# Reading a nanobody interface, swap by swap

Our target was a YCII-related domain-containing protein from Micrococcales.

Target sequence: MIAVIASFTDDPARLELRPRHRERLVELHEQGLVVAAGPFGDQSGSLVLFDTDDLDEVRAAIDADPYYSAPGVTVETIQPWSIIAGAIG

Starting nanobody, numbered sequentially along the chain: QVQLQESGGGLVQAGGSLRLSCAASGFISSLAFVGWYRQAPGKEREFVAAIMRDGSIYYADSVKGRFTISRDNAKNTVYLQMNSLKPEDTAVYYCAAVRLRGLTNTTYWGQGTQVTVSS

Co-folded model of the target and the binder:
């Protein structure tokens, strides 16, 4: 799995792009590429977990999503991640 | 560096039209986001419209059906066609662009152009 963490600042473009971004995340989950996705509790950023080991596939998914190109959205982390306890999905 | 220059603002009667231009000093096709914001006196800056590198277009609800954003890559220019203008569209309009280099997101702003819609 690969974890993607974004941070948010206060810019109205993010909120305009967010509905389509959320629809895309649901589609990617239904396709099996995204295991889970959501914002942090304080709305300061988000976490997306991809069910792949291919960093280029994850980067392509980010590049294809206009949400990550909006002012006020910064991709902070793209990191391989593994479950050692628990289950997701 | 990207420099953005807005033009096309002015005074117009309600119901009229204006076309704003945002000329870029670099290759506009390389920018991940190019868009328009506006700010009326004493109000927060608000999003108006954007065109993405892939050609996807987004509009604020308040301007849908009245405003059209477009891009001419050969002229390094983004346009905002504003039709059926209302007094509440009165604001300074700013062009903004985002360049991505890896994870780095850099936002560039124009100086703004005044749009005034009289009733």
């Amino acid at each position: 799995m690969i974890a993607v963490i974004a941070s948010f600042t206060d810019d109205p473009a993010r909120l305009e792009l967010r509905p389509r971004h959320r629809e895309r995340l649901v589609e990617l989950h239904e396709q099996g590429l995204v295991v889970a996705a959501g914002p942090f509790g304080d709305q300061s950023g988000s976490l997306v977990l991809f069910d792949t080991d291919d960093l280029d596939e994850v980067r392509a998914a980010i590049d294809a999503d206009p949400y990550y190109s909006a002012p006020g959205v910064t991709v902070e982390t793209i990191q391989p991640w593994s479950i050692i306890a628990g289950a997701i999905g | 560096q990207v420099q953005l220059q807005e033009s096309g603002g002015g005074l117009v009667q309600a119901g009229g039209s204006l076309r704003l231009s945002c000329a870029a000093s670099g290759f506009i096709s390389s920018l991940a986001f190019v868009g328009w914001y506006r700010q009326a006196p004493g109000k927060e800056r608000e999003f108006v419209a954007a065109i993405m590198r892939d050609g996807s277009i987004y509009y604020a609800d308040s301007v849908k059906g009245r405003f059209t954003i477009s891009r001419d890559n050969a002229k390094n220019t983004v346009y905002l066609q504003m039709n059926s203008l209302k007094p509440e569209d009165t604001a300074v309009y700013y062009c903004a662009a985002v360049r991505l280099r890896g994870l780095t997101n850099t936002t560039y702003w124009g100086q703004g152009t005044q749009v005034t819609v009289s009733s």

Nobody measured binding here; every structure and outcome came from a computational prediction.

## The binder's loops and the target's helices

Let's begin in CDR1, with F33L. This variant was a far poorer predicted binder than the start, our initial working design. The binder's F33 had rested against target A13, A70 and P71, and with leucine the nanobody could not be placed reliably. That small nonpolar patch may need a broad, flat ring.

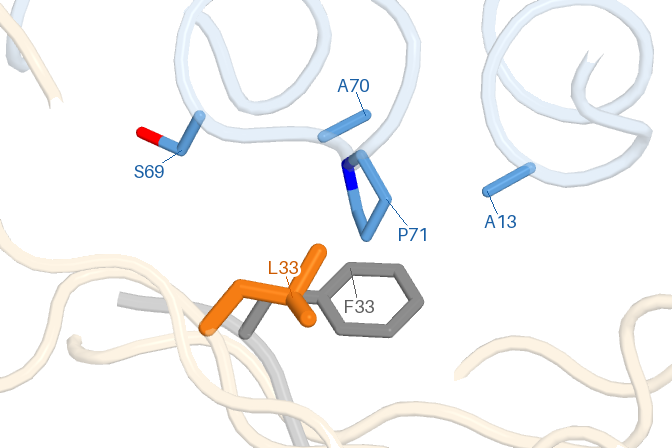
F33L, with the old side chain in gray, the new one in orange, and target A13, S69, A70 and P71 in blue. The close-ups each come from a single predicted structure, whose polar contacts are dashed; only those that persist from model to model count as bonds in the text.

In CDR2, M52S also gave a much poorer predicted binder. Methionine had reached target P66, whereas serine left the whole arrangement uncertain. A short, polar side chain was probably little use against the greasy ring of a proline.

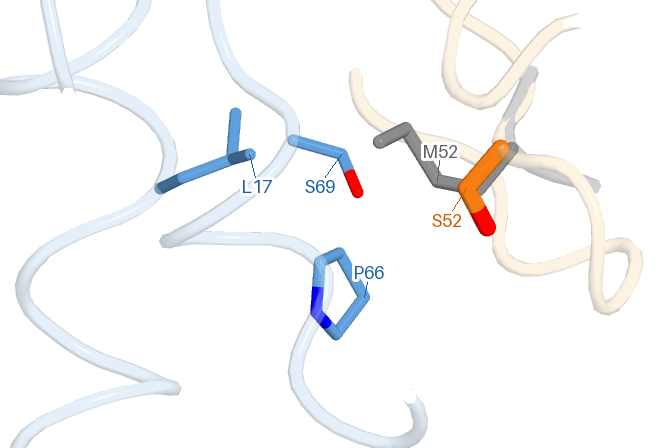
M52S laid onto the earlier design's pose, beside target L17, P66 and S69.

Over in CDR3, L100E left predicted binding about the same, and was not kept. Leucine had only grazed target Y68 and S69. Glutamate hydrogen-bonded to that serine, but brought its negative charge near the target's D63, so the gain and the repulsion may have cancelled.

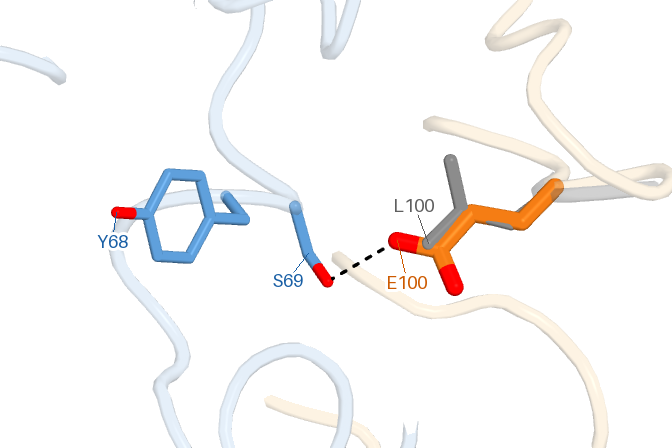
L100E next to target Y68 and S69.

Y58K, back in CDR2, made a far poorer predicted binder. The tyrosine had lain against target L17, R20 and P66; with lysine, no dependable complex emerged. Losing the ring and placing a positive charge near an arginine could both have contributed.

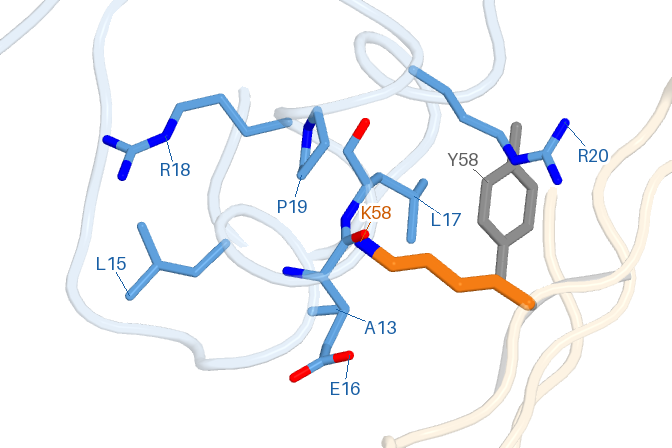
Y58K superimposed on the earlier design's pose, with target residues including E16, L17 and R20.

What about F33Y? That, too, was a much poorer predicted binder, with no settled placement. The ring that had covered target A13, A70 and P71 was still present, so we might infer that the patch had no room, or no polar partner, for an added hydroxyl.

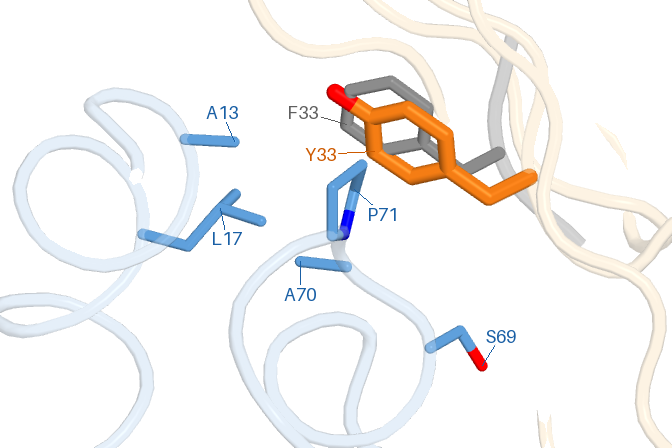
F33Y among target A13, L17, S69, A70 and P71.

Next door, A32L produced a far poorer predicted binder. Alanine had merely brushed target S69, yet leucine left the docking in doubt. Perhaps the larger side chain crowded the interface or CDR1 itself.

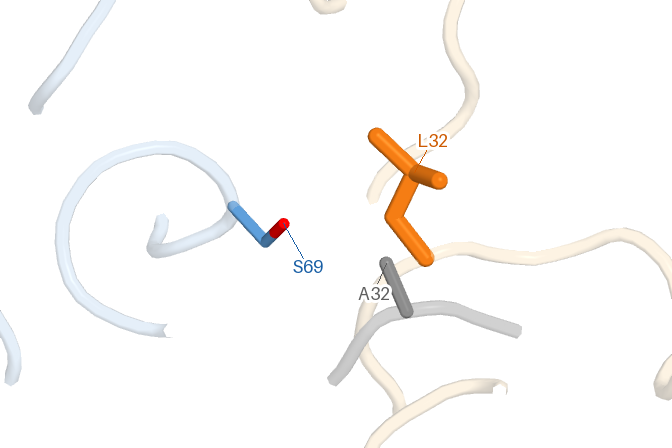
A32L beside target S69.

With Y58A, the nanobody was again a much poorer predicted binder. The ring that had met target L17, R20 and P66 was gone, and so was any trustworthy placement. Since neutral alanine fared as lysine had, the missing ring was the likelier common cause.

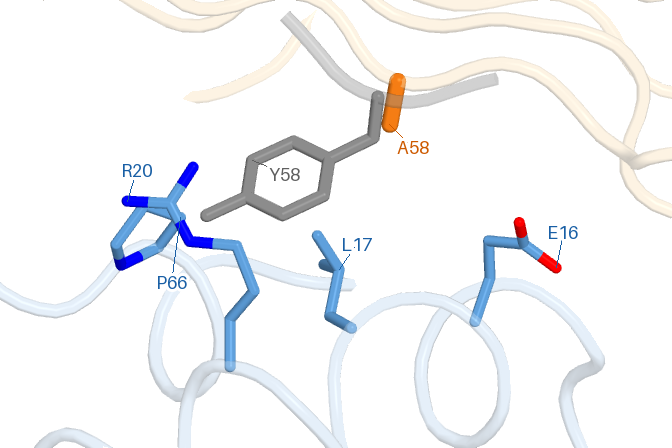
Y58A facing target E16, L17, R20 and P66.

A32G yielded a better predicted binder and became the working design. Glycine skimmed target S69 just as alanine had, so the differences lay elsewhere. Binder I57 gained a backbone hydrogen bond to target R20, while binder F33 and Y58 lost their packing against target A70 and P66, respectively. A more flexible CDR1 may have let the nanobody settle differently.

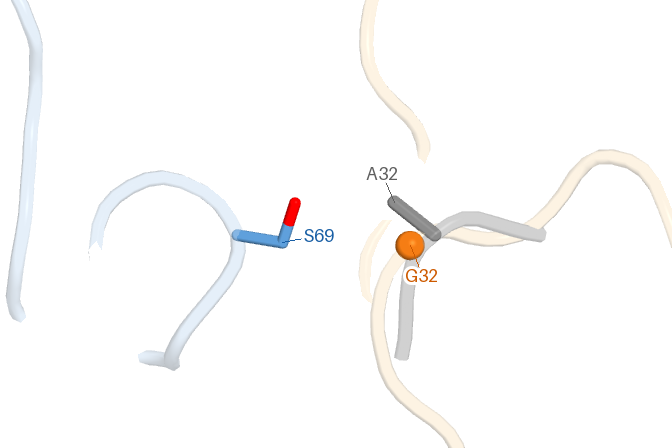
A32G near target S69.

## Around the target's R20, D63 and S69

Now consider two swaps together, I57L/L100R. This variant was a better predicted binder, and both swaps were carried forward. In CDR2, position 57 kept its backbone hydrogen bond to target R20. In CDR3, a leucine that by then leaned on target S69 gave way to an arginine that formed a salt bridge with target D63. The charge pairing was a plausible explanation, though neither swap was tested alone.

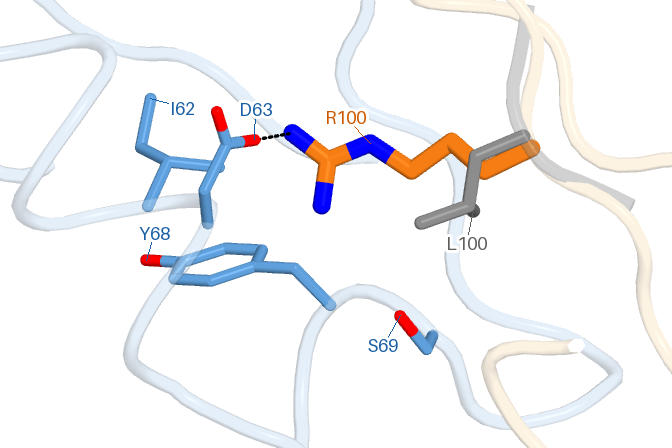
L100R with target I62, D63, Y68 and S69.

R100K made neither a better nor a poorer predicted binder, so arginine stayed. Lysine preserved the salt bridge to target D63, suggesting that either long, positive side chain could serve.

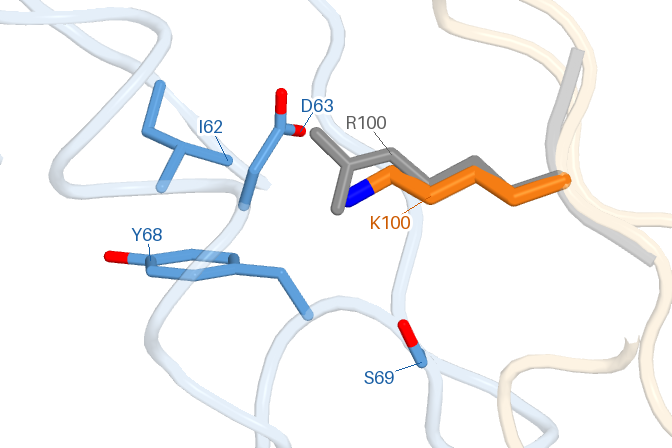
R100K alongside target I62, D63, Y68 and S69.

The CDR2 pair L57V/Y59N was a poorer predicted binder and was dropped. Valine retained the backbone hydrogen bond to target R20, and asparagine, like tyrosine before it, hardly met target E16. The contacts did not explain the decline or single out either swap.

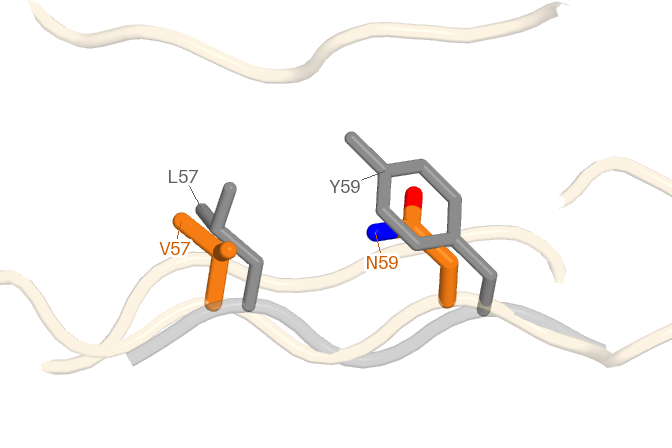
L57V/Y59N, with no target residue near enough to be drawn.

Then G32A restored the original alanine, giving a better predicted binder and a new working design. Position 32 still only grazed target S69, but binder R100 now nestled against target Y68 and hydrogen-bonded to its backbone. Notice that the opposite swap had helped earlier. I57L/L100R had arrived in between, so the preference may have depended on the rest of the binder.

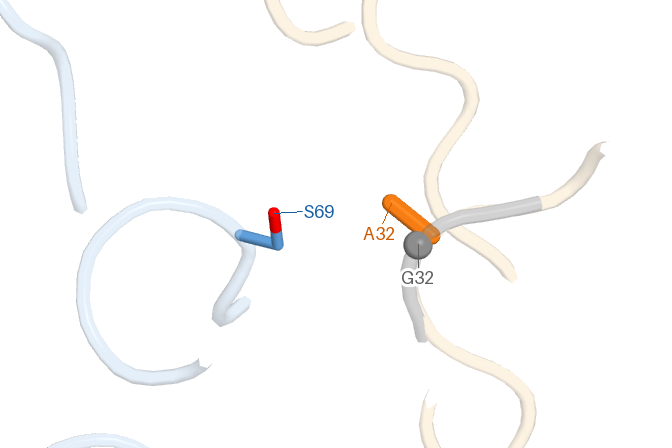
G32A beside target S69.

Y58Q/Y59R resulted in a far poorer predicted binder. The binder's Y58 had been pressed against target L17 and R20, while its Y59 scarcely reached target E16; afterwards, the complex was uncertain. This fitted the earlier losses of the Y58 ring, although Y59R might have shared the blame.

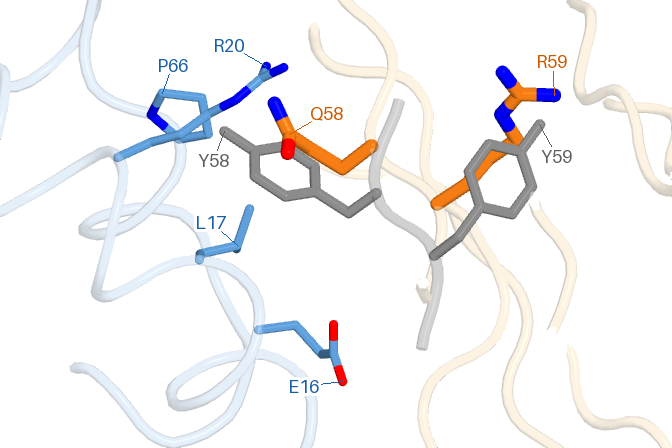
Y58Q/Y59R with target E16, L17, R20 and P66.

## The target's stretch from A64 to V73

Combining swaps in CDR2 and CDR3, L57E/N105M was a much poorer predicted binder. Position 57 lost its bond to target R20 and found no stable replacement. The binder's N105 had been hydrogen-bonding to the backbone of target Y68 and V73, whereas methionine simply lay against target S69 and V73. Binder R100 also let go of target Y68. New packing, of binder F33 against target A70 and binder R100 against target D63, evidently did not compensate. Either swap could have been responsible.

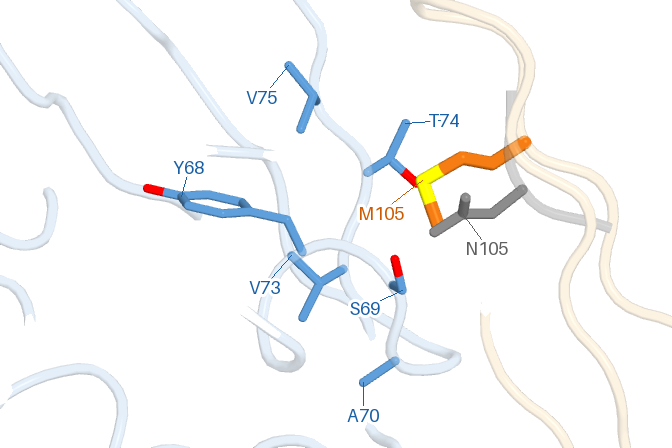
N105M near target Y68, S69, A70, V73, T74 and V75.

On its own, N105K gave a far poorer predicted binder as well. Lysine hydrogen-bonded to the backbone of target A70, P71 and V73 and rested on that proline, while binder R100 picked up target S69. For all those contacts, position 105 had again lost its bond to target Y68. The short amide of asparagine may have fitted this backbone in a way that longer side chains could not.

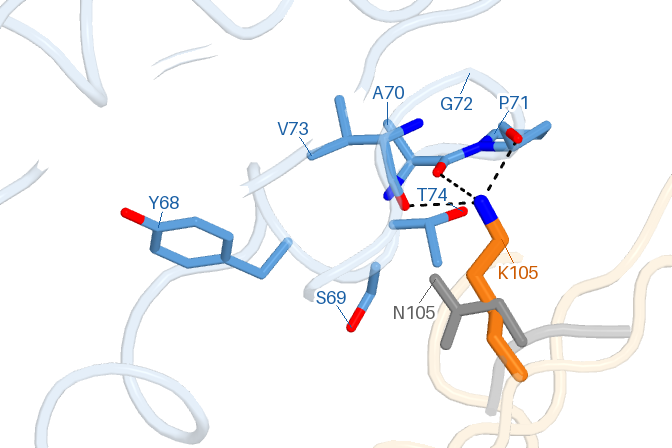
N105K along the target's stretch from Y68 to T74.

A much poorer predicted binder also came from D54F, in CDR2. Aspartate had sat at the fringe of target A64 and P66, and phenylalanine made no lasting contact. Binder L57 lost its backbone hydrogen bond to target R20, hinting that the bulky ring had disturbed the loop.

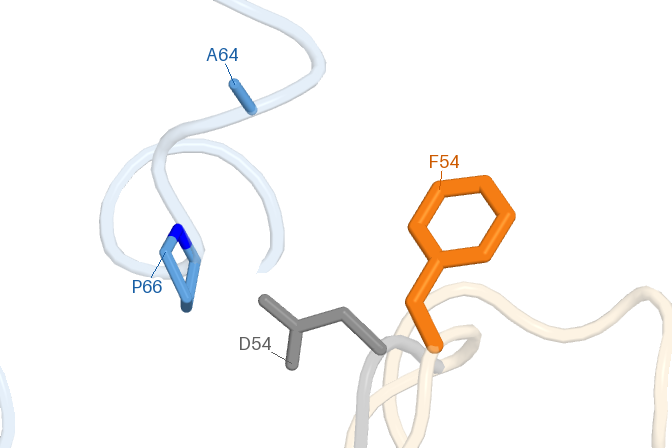
D54F with target A64 and P66.

Returning to CDR1, F33W made a far poorer predicted binder. Phenylalanine had covered target A13 and P71, but tryptophan left no convincing placement. Smaller, more polar and larger replacements had now all fallen short, which suggested a closely fitted site.

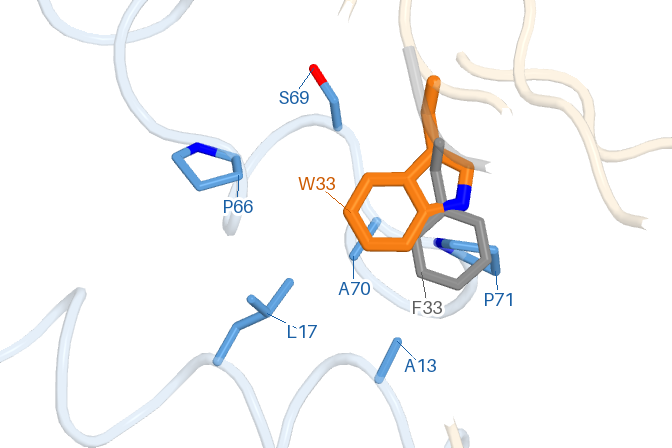
F33W amid target A13, L17, P66, S69, A70 and P71.

The CDR3 swap V98N was a much poorer predicted binder. Asparagine kept valine's packing against target P71 and added a hydrogen bond to the backbone of target S69, but binder N105 lost its bond to target Y68. The new bond probably repaid neither that loss nor the cost of taking an amide out of water.

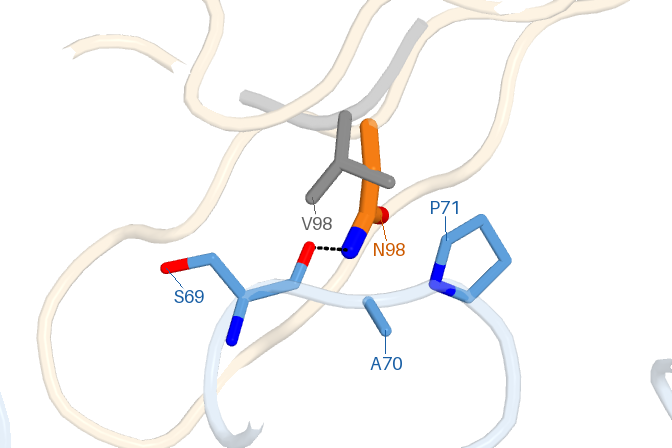
V98N next to target S69, A70 and P71.

With M52Y in CDR2, we had a far poorer predicted binder. Methionine had spanned target L17 and P66, and tyrosine left the docking unresolved. Taken with M52S, this suggested a space suited to a flexible, nonpolar chain of moderate size.

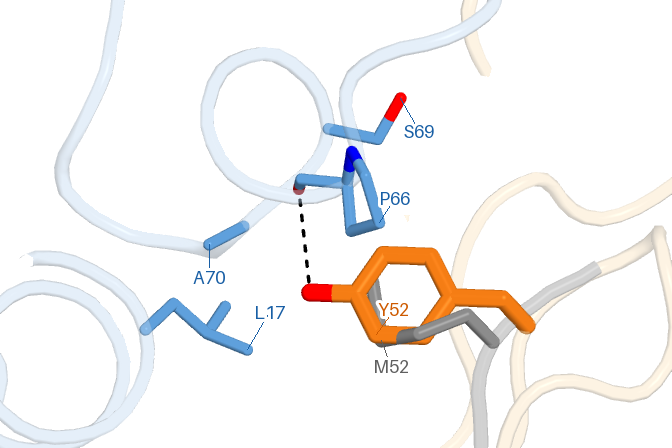
M52Y facing target L17, P66, S69 and A70.

## The interface as a whole

The best design overall was the working design left by G32A. It differed from the start only by I57L/L100R and was a far better predicted binder, although its modelled interface carried only moderate confidence.

Final sequence: QVQLQESGGGLVQAGGSLRLSCAASGFISSLAFVGWYRQAPGKEREFVAAIMRDGSLYYADSVKGRFTISRDNAKNTVYLQMNSLKPEDTAVYYCAAVRRRGLTNTTYWGQGTQVTVSS

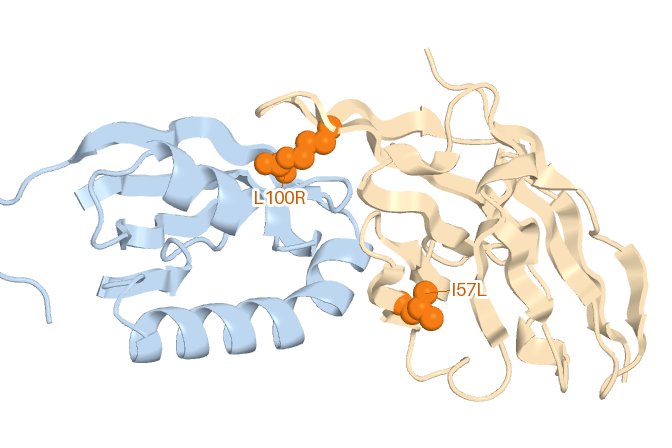
The final complex, with the target in pale blue, the binder in pale orange and the side chains changed by I57L/L100R as orange spheres.

So what did this target want? The predictions favored closely matched packing: phenylalanine at binder position 33 for target A13 and P71, methionine at 52 for target L17 and P66, tyrosine at 58 for target L17 and R20, and valine at 98 for target P71. The binder's Y37, F47, L103 and T107 also made contacts, but were never varied.

Among polar contacts, the predictions favored asparagine at 105, bonded to the backbone of target Y68 and V73. They also favored arginine or lysine at 100, opposite target D63, in company with leucine at 57, whose backbone bonded to target R20. Position 32 did best when small.

The things to avoid, by these predictions, were bulk at binder positions 32 and 54, resizing 33 or 52, removing the ring at 58, and trading the N105 bond to target Y68 for new contacts nearby.